User: Here are the two chains.
Target, an ester cyclase from Cyanobacteriota: MCREISLTEQNKDIVLQFYRAFDNRNISQALALLSPNFVAHMAGIPTPLDTEGFKKFGMAFYLAFTNGQHTFDQVLIEGDKVVTCGTFTATHLGEFQGLPPTGKQIKLSIMHIDRIENGKIVEHWGQGDAFGLMQQLGIIFFPGPTLFPHIIKSLLSKPFKKPT
Starting binder, a nanobody: QVQLQESGGGLVQAGGSLRLSCAASGYPFSLFIMGWYRQAPGKEREFVAAINTKGRTVYADSVKGRFTISRDNAKNTVYLQMNSLKPEDTAVYYCAAIGSSEDPGIYWGQGTQVTVSS

Predicted starting complex, target first:
């Protein structure tokens, strides 16, 4: 009992090894943990990615955030799925979506679901705090023109705090 | 095609210094983020240091204050100055060229052995 690793513990170890391999740029080791039928659902990408698309996405991200590392505060297991929640920390050393490197340190809130089948990751869902990332890199967001009337109404309806 | 050649490894006593060099060819060196990684026996490859195209640097916590990465774009060469060496620094050290958005792949050198004796 205590000596043998359960299936749920094995699935957890596979997922954690996958992220560690990416962080250490052991890309072929990371890809070896994926099923031949692997599919990734990434926030902001309407069509699921296959292994090659996922590899390209990750390599572009690590180009910009070269020393990036995952730290997971929560790891939950439900059936064949492993849920990882935590942070990705890095320094912005490379170009990112047209933004030249800023040298800013970033801490990106992240969550993933990884489904395992026969000891391989077969399906991946990834979410990250893209809004927070852009703010940390110095991007400022302004309301668009369609929101302006609503903001004006909201400001006019608020009680006047003190002048007095 | 990017080609990387490391040199400067060897055997050194604890507390000593070594300077690693990595000569690059085959692409405009000045456009690359350059880095050093290392792999100790029985361990996974780990990040050591990187320097971007503008000279900004980042270091692993374990080497901060002891190691310095630098680059000479005129010579297409990146360096790693390693001071106050410890036995824990014993590893094969790999030079890495981090590509552009048009070529996102990472390119690796063959590695150079650094051995730090007690």
């Amino acid at each position: 009992m205590c000596r043998e690793i359960s299936l749920t513990e094995q699935n957890k170890d596979i997922v954690l090894q996958f992220y560690r391999a990416f962080d250490n740029r052991n890309i072929s080791q990371a890809l070896a943990l994926l099923s031949p039928n692997f599919v990734a659902h990434m926030a902001g990408i309407p069509t699921p990615l296959d292994t090659e698309g996922f590899k390209k996405f990750g390599m572009a991200f690590y180009l910009a955030f070269t020393n990036g590392q995952h730290t997971f505060d929560q790891v939950l297991i439900e059936g064949d799925k492993v849920v990882t929640c935590g942070t990705f920390t890095a320094t912005h050393l490379g170009e990112f979506q047209g933004l030249p490197p800023t040298g800013k340190q970033i801490k990106l809130s992240i969550m993933h679901i990884d489904r395992i089948e026969n000891g391989k990751i077969v399906e991946h869902w990834g979410q990250g705090d893209a809004f927070g990332l852009m703010q940390q890199l110095g991007i400022i967001f302004f309301p668009g023109p369609t929101l302006f009337p609503h903001i004006i109404k909201s400001l006019l309806s608020k009680p006047f705090k003190k002048p007095t | 095609q990017v080609q990387l050649q490391e040199s400067g490894g060897g055997l050194v006593q604890a507390g000593g210094s070594l300077r690693l060099s990595c000569a690059a060819s085959g692409y405009p060196f000045s456009l690359f983020i350059m880095g050093w990684y290392r792999q100790a026996p029985g361990k996974e490859r780990e990040f050591v240091a990187a320097i971007n195209t503008k000279g900004r640097t980042v270091y692993a916590d374990s080497v901060k204050g002891r190691f310095t990465i630098s680059r000479d774009n005129a010579k297409n060469t990146v360096y790693l100055q390693m001071n106050s060496l410890k036995p824990e620094d014993t590893a094969v050290y790999y030079c890495a060229a981090i590509g552009s958005s048009e070529d996102p792949g990472i390119y690796w050198g063959q590695g150079t052995q650094v051995t730090v004796s007690s």
Where does the binder sit?

Expert: On a patch of the target built from helix residues Arg20, Asn24, Met59 and Leu63, strand residues Gln69, Thr91 and Gly103, and loop residues Arg25, Asn26, Thr66, Asn67, Leu93, Gly94 and Pro100 to Thr102. It is mostly greasy, with positive charge at Arg20 and Arg25. On the binder, Ile33 in CDR1, Asn52, Arg56 and Val58 in CDR2, and Ile98, Pro104 and Ile106 in CDR3 make contact, as does the framework, where Glu44 forms a salt bridge with the target's Arg20. Numbering is sequential along each chain, not an antibody scheme. A structure prediction model supplies both the structures and the binding outcomes we discuss; nothing here is measured.

User: True or false: making R56I and I106E together would cost the starting design some of its binding to the target.

Expert: False; binding is predicted to improve, so both substitutions carry forward. In CDR2, Arg56 lies against the target's Leu93 and Gly103, and Ile56 keeps both contacts without a charge. In CDR3, Ile106 rests on Arg25, while Glu106 forms a salt bridge with it. Opposite charges plausibly suit that spot better, though the pair is not separated here.

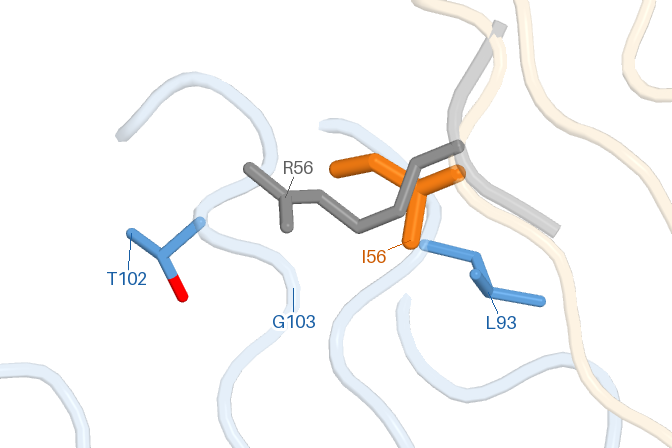
R56I, with the old side chain in gray, the new one in orange and the target's Leu93, Thr102 and Gly103 in blue. The close-ups each come from a single predicted structure, whose polar contacts are dashed; the text follows the consensus of the predictions, so the two can differ.

User: Suppose the incumbent acquires K54R in CDR2 and S100T in CDR3. Which direction would binding move?

Expert: Probably nowhere; the prediction is flat, and the incumbent stays. Lys54 leans on the target's Pro101, and Arg54 does too, adding a hydrogen bond to that residue's backbone. Residue 100 only grazes Leu63 either way. The binder's Ser101 loses a hydrogen bond to the target's Glu95. Both substitutions are conservative, which may be why little changes.

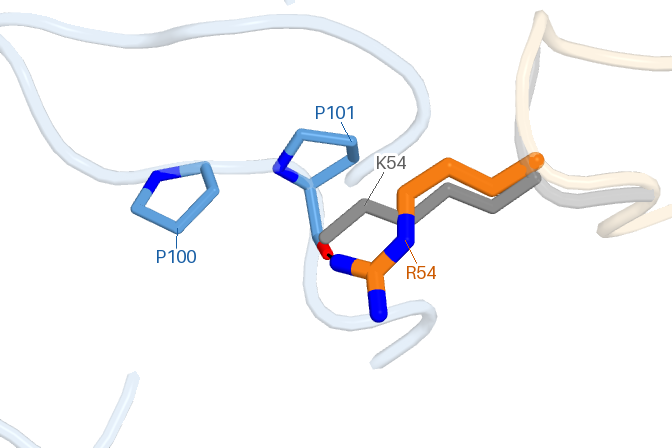
K54R beside the target's Pro100 and Pro101.

User: Can you tell me how binding shifts, if at all, in the variant with N52S and G99A?

Expert: It shifts downward, by the prediction, and neither substitution is kept. Asn52, in CDR2, hydrogen-bonds to the backbone of the target's Leu93 and rests against it. Ser52 keeps only the resting contact, perhaps because its side chain is shorter. In CDR3, residue 99 grazes Leu63 before and after. The Ser101 bond to Glu95 goes as well, but it also went in the previous variant, where binding held.

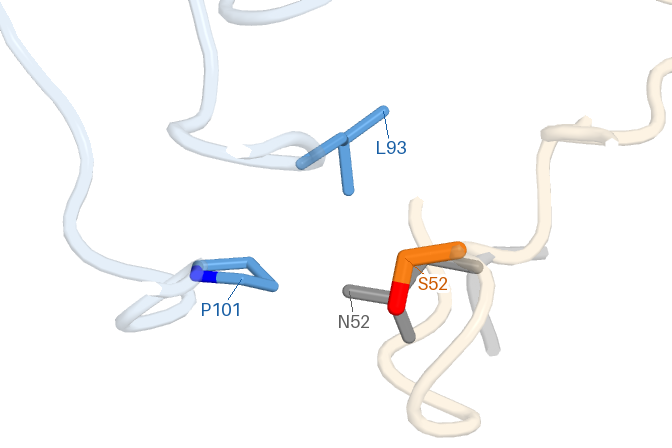
N52S beside the target's Leu93 and Pro101.

User: What verdict would you give I33L plus S100D?

Expert: Unfavourable; binding is expected to go down, so the incumbent is unchanged. The contacts don't really explain it. In CDR1, Ile33 sits on the target's Leu93, and Leu33 touches both Leu93 and Thr66. Asp100 stays at the edge of Leu63, as Ser100 does. A charge beside that greasy residue may be unwelcome, but the two substitutions can't be told apart.

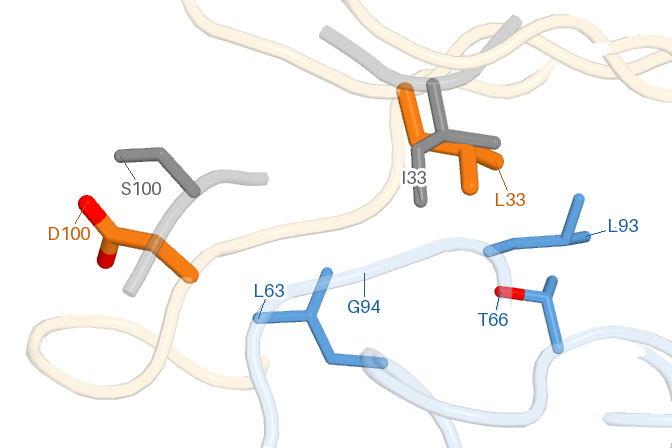
I33L and S100D near the target's Leu63, Thr66, Leu93 and Gly94.

User: Characterise the outcome of G99N with E106N, both in CDR3.

Expert: Impaired binding, by the prediction; the incumbent stands. Glu106 holds the target's Arg25 in a salt bridge. Asn106 has no charge to offer and only brushes Arg25, Ile27 and Met59, which plausibly accounts for much of the loss. Asn99 also gives up Gly99's light touch on Leu63, and the binder's Ile98 comes away from Arg25, so G99N may share the blame.

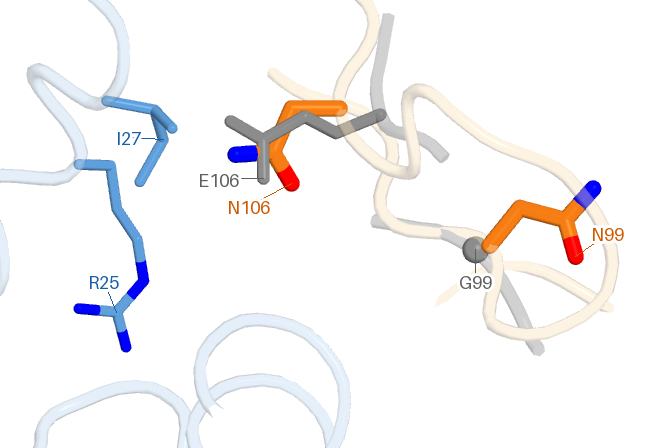
E106N and G99N, with the target's Arg25 and Ile27.

User: Is the pair N52S and I98V harmful or helpful to the complex?

Expert: Harmful, according to the prediction, and not adopted. Ser52 again lacks the hydrogen bond that Asn52 makes to the backbone of the target's Leu93. In CDR3, Ile98 spans Arg25 and Leu63, whereas the smaller Val98 reaches only Leu63. Both changes remove contact, so either could contribute.

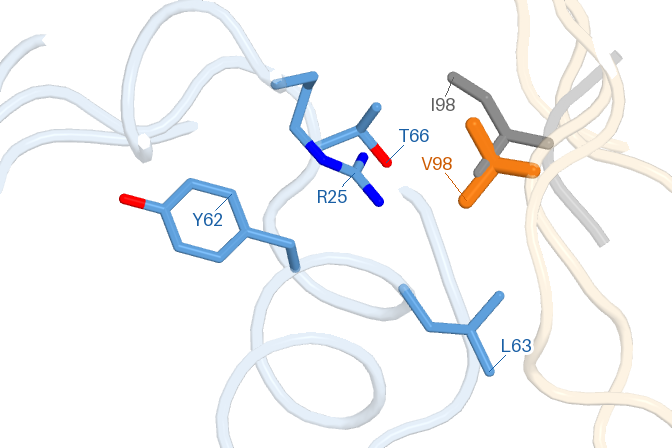
I98V near the target's Arg25, Tyr62, Leu63 and Thr66.

User: True or false: G99M and G105L, which put two larger side chains in CDR3, would cost the incumbent some binding.

Expert: True, binding is predicted to be lost, and both glycines stay. Met99 does no more than graze the target's Leu63, as Gly99 does, and Leu105 loses the faint touch Gly105 has on Met59. The binder's Pro104 gains Met59, but Ile98 loses Arg25. The added bulk may disturb the loop while earning no firm contact of its own.

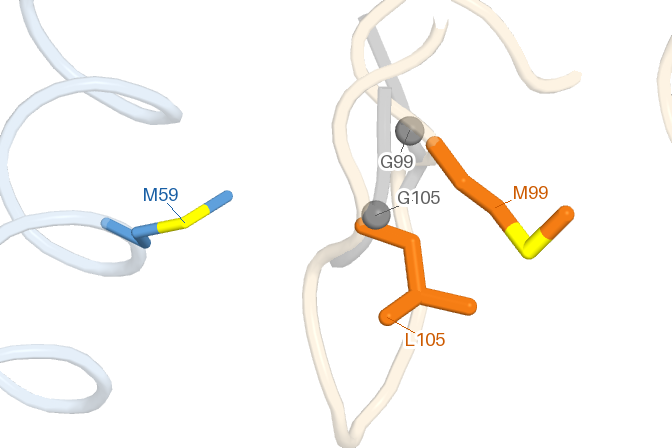
G99M and G105L near the target's Met59.

User: Say the incumbent takes on V58K in CDR2 and S101G in CDR3. Which way does binding go?

Expert: Sharply downward, most likely, so neither is kept. Val58 nestles against the target's Asn67, Thr91 and Leu93, and Ser101 hydrogen-bonds to Glu95. With both replaced, the model no longer settles on a placement for the binder, leaving no contacts to read. A long, charged Lys seems a poor match for the space Val58 fills, though S101G is not ruled out.

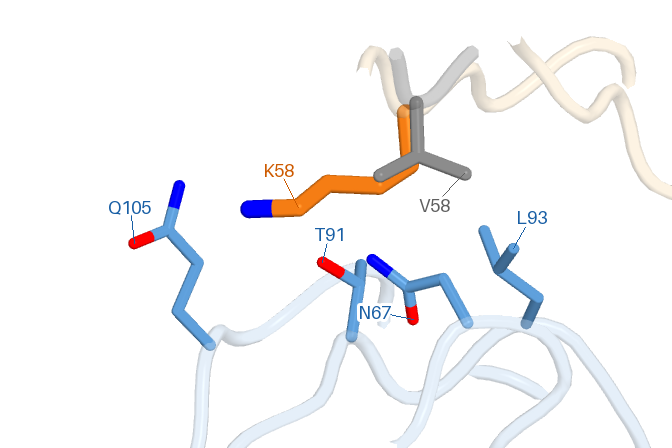
V58K, with the target's Asn67, Thr91, Leu93 and Gln105.

User: How does binding shift, if at all, with K54M and I98W?

Expert: It shifts downward, on the computed ranking; the incumbent remains. Met54 still rests on the target's Pro101. Trp98 trades Arg25 for Thr66 while keeping Leu63, and the binder's Ile56 loses its hold on Leu93. Trp may simply be too large for Ile98's place, but K54M came along with it.

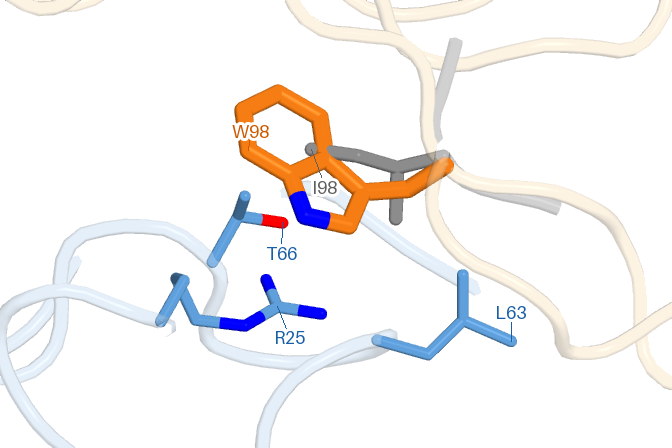
I98W near the target's Arg25, Leu63 and Thr66.

User: And your verdict on I56V with I98V?

Expert: Unfavourable; binding is predicted to fall, and both isoleucines stay. Ile56 covers the target's Leu93 and Gly103, while Val56 keeps only Leu93. Val98 leaves Arg25 and Leu63 for Thr66. Valine is greasy too but smaller, so lost reach is a plausible reason at either position.

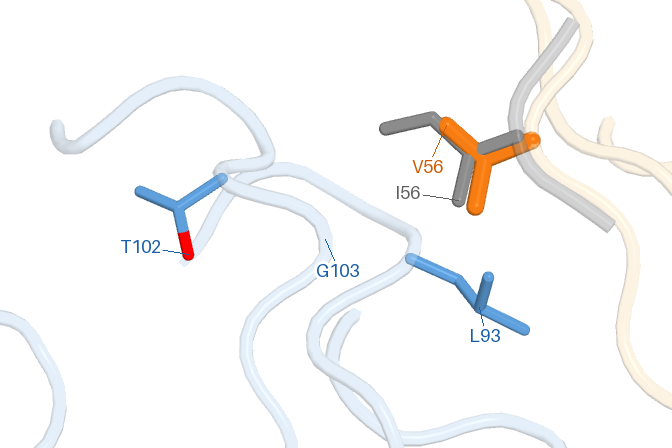
I56V beside the target's Leu93, Thr102 and Gly103.

User: Characterise the outcome of I33A combined with V58M.

Expert: Severely impaired binding, by the prediction, and no change to the incumbent. Ile33 covers the target's Leu93, and Val58 touches Asn67, Thr91 and Leu93. The variant has no reliable predicted placement, so its new contacts are unknown. Ala33 may cover too little and Met58 may be too long, but nothing here separates them.

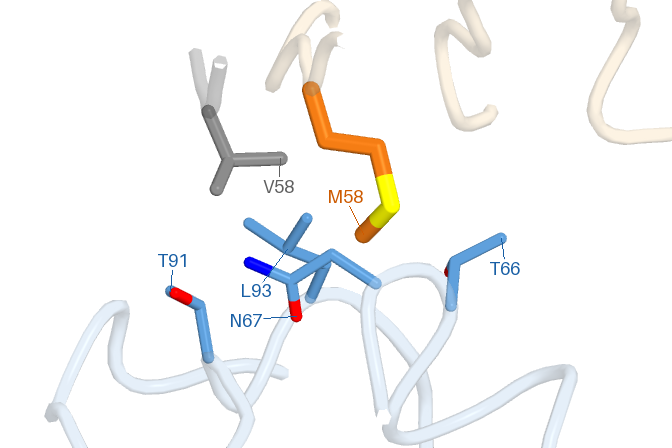
V58M, with the target's Thr66, Asn67, Thr91 and Leu93.

User: Is I33R, together with G99P, harmful or helpful?

Expert: Harmful, and the predicted drop is large; neither is adopted. Once more the model finds no dependable placement. Arg33 would bring a positive charge to the spot where Ile33 meets the target's greasy Leu93, a likely mismatch. Pro99 would also stiffen a loop that has glycine there, so the blame may be shared.

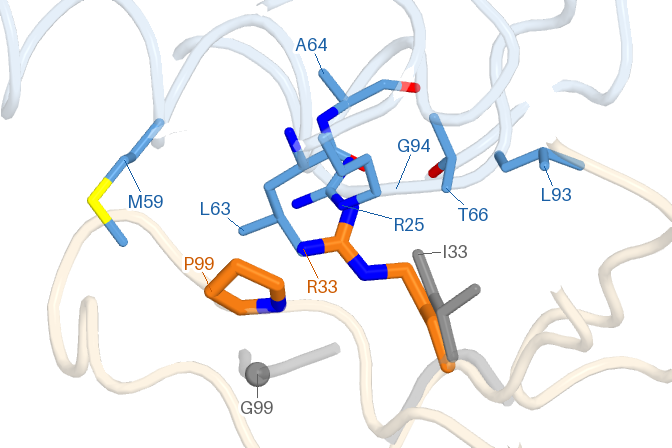
I33R and G99P laid onto the earlier design's pose, near the target's Arg25, Met59, Leu63, Ala64, Thr66, Leu93 and Gly94.

User: True or false: N52H and S101A would cost the incumbent some of its binding.

Expert: True, and a great deal of it is predicted to go, so the incumbent holds. Asn52's hydrogen bond to the backbone of the target's Leu93 and Ser101's to Glu95 are both at stake, and the variant has no trustworthy placement to show what replaces them. His52 is bulkier than Asn and may not fit the same role. Ala101 cannot make a side-chain hydrogen bond, but that bond has been lost before without harm.

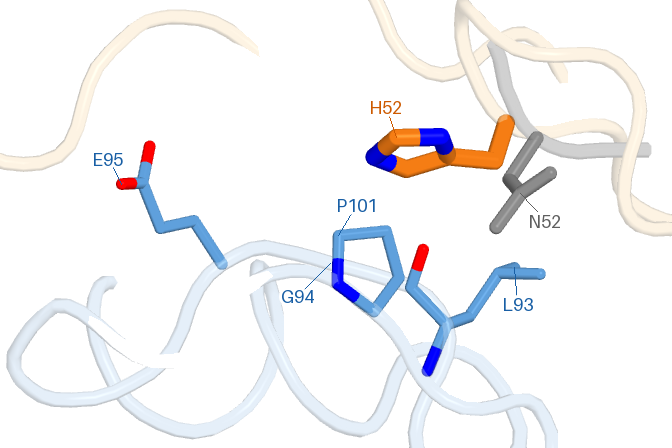
N52H near the target's Leu93, Gly94, Glu95 and Pro101.

User: If the incumbent acquires K54R again, this time with V58A, which direction would binding move?

Expert: Upward, most likely, and both substitutions carry forward, joining Ile56 and Glu106. Arg54 stays on the target's Pro101. Ala58 lets go of Asn67 but keeps Thr91 and Leu93, and the binder's Glu44 gains a hydrogen bond to Asn24. The Ser101 bond to Glu95 disappears, evidently at no net cost. A smaller side chain may ease the fit at 58. K54R was flat alongside S100T, which points towards V58A without proving it.

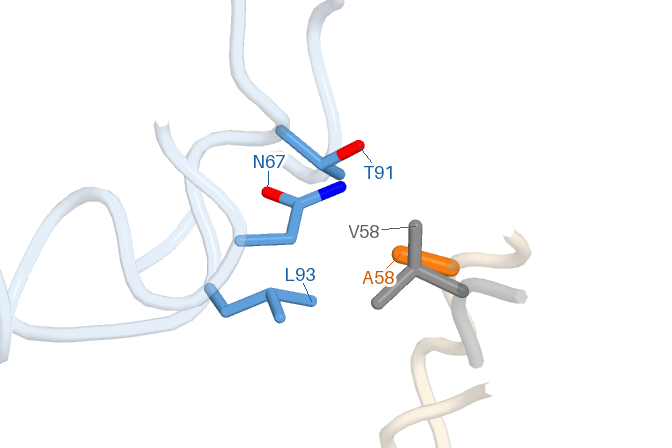
V58A, with the target's Asn67, Thr91 and Leu93.

User: How does binding shift with M34I in CDR1 and G105S in CDR3?

Expert: It doesn't, as far as the prediction can tell, and the incumbent is unchanged. Neither position has a steady contact with the target before or after. Small changes away from the contact surface plausibly leave binding alone.

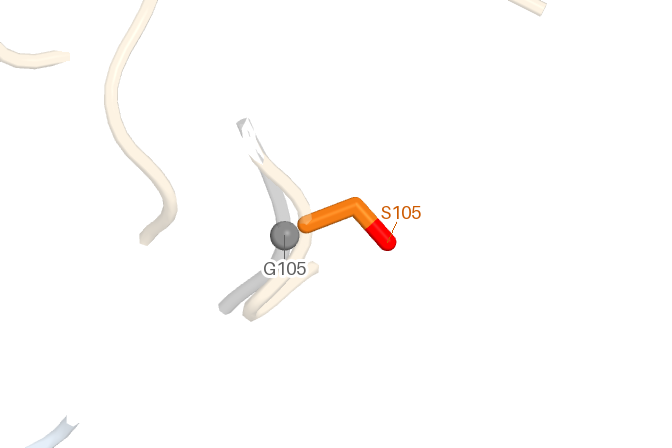
G105S, with no target residue close enough to be drawn.

User: What verdict do N52D and I98M get?

Expert: Strongly unfavourable; binding is predicted to drop far, and neither is kept. Asp52 still rests on the target's Leu93 but loses Asn52's hydrogen bond to its backbone, and the binder's Glu44 loses its bond to Asn24. Met98 keeps Arg25 and even adds Thr66. The lost hydrogen bonds are the likelier reason, since contact at 98 isn't reduced.

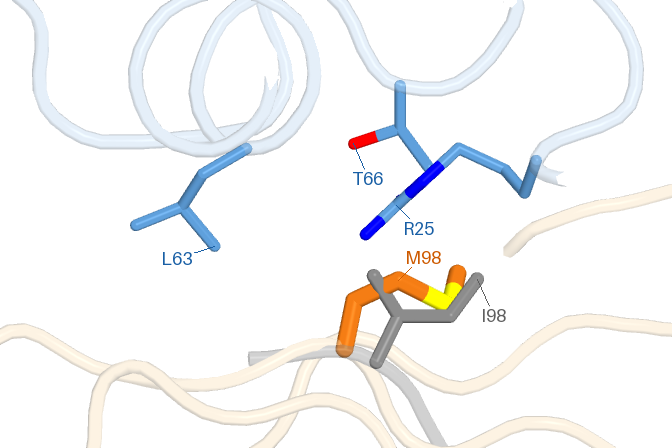
I98M near the target's Arg25, Leu63 and Thr66.

User: Characterise the outcome of G99F with S100T.

Expert: Badly impaired binding, by the prediction; the incumbent stays. Phe99 merely skims the target's Leu63, as Gly99 does. Thr100 now rests on Leu63, yet Ile98 loses Arg25. S100T was flat in its earlier pairing, so the bulky Phe99 is the likelier problem, though that is an inference.

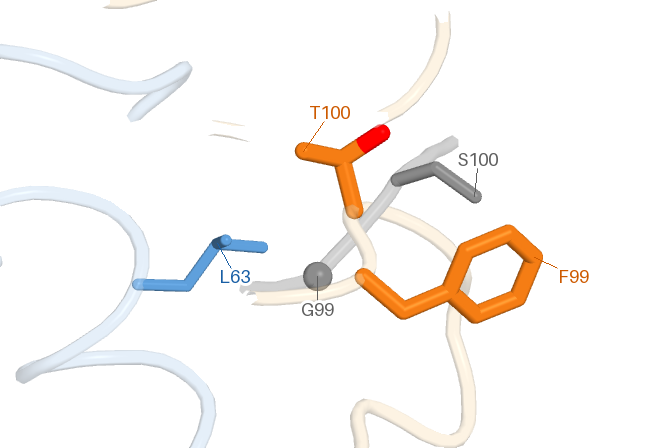
S100T and G99F beside the target's Leu63.

User: Which sequence does that leave as the best?

Expert: The one carrying K54R, R56I, V58A and I106E. It is predicted to bind far better than the starting design, with moderate confidence in its interface.
Best design: QVQLQESGGGLVQAGGSLRLSCAASGYPFSLFIMGWYRQAPGKEREFVAAINTRGITAYADSVKGRFTISRDNAKNTVYLQMNSLKPEDTAVYYCAAIGSSEDPGEYWGQGTQVTVSS

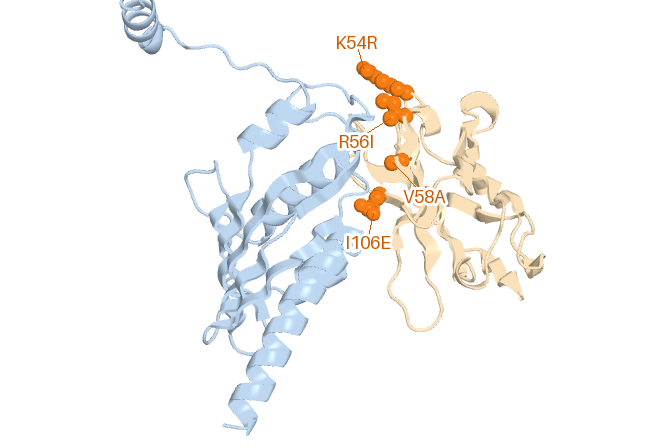
The whole complex, target in pale blue and binder in pale orange, with the side chains that differ from the start as orange spheres.

User: So what does this target want from a binder?

Expert: The predictions favor greasy side chains of the right size over Leu93: Ile at 33 and at 56, with a small Ala at 58, where Lys and Met both accompany large losses. They favor Asn at 52, whose side chain hydrogen-bonds to the backbone of Leu93; Ser, His and Asp there all come with weaker predicted binding. Ile also looks best at 98, since Val, Trp and Met all appear in losing variants.

Charge belongs where the target can answer it. Glu106 pairs with Arg25 and Glu44 with Arg20, although Glu44 itself is never varied. At 54, Lys and Arg both rest on Pro101, and the choice seems to matter little.

Avoid replacing Gly99: Ala, Asn, Met, Pro and Phe all accompany losses. Avoid, too, placing a charge against Leu93. Don't count on the Ser101 bond to Glu95, which can vanish while predicted binding holds or improves. Most of these substitutions were made in pairs, so the lessons for single positions remain tentative, and whether any of these designs really binds is unknown.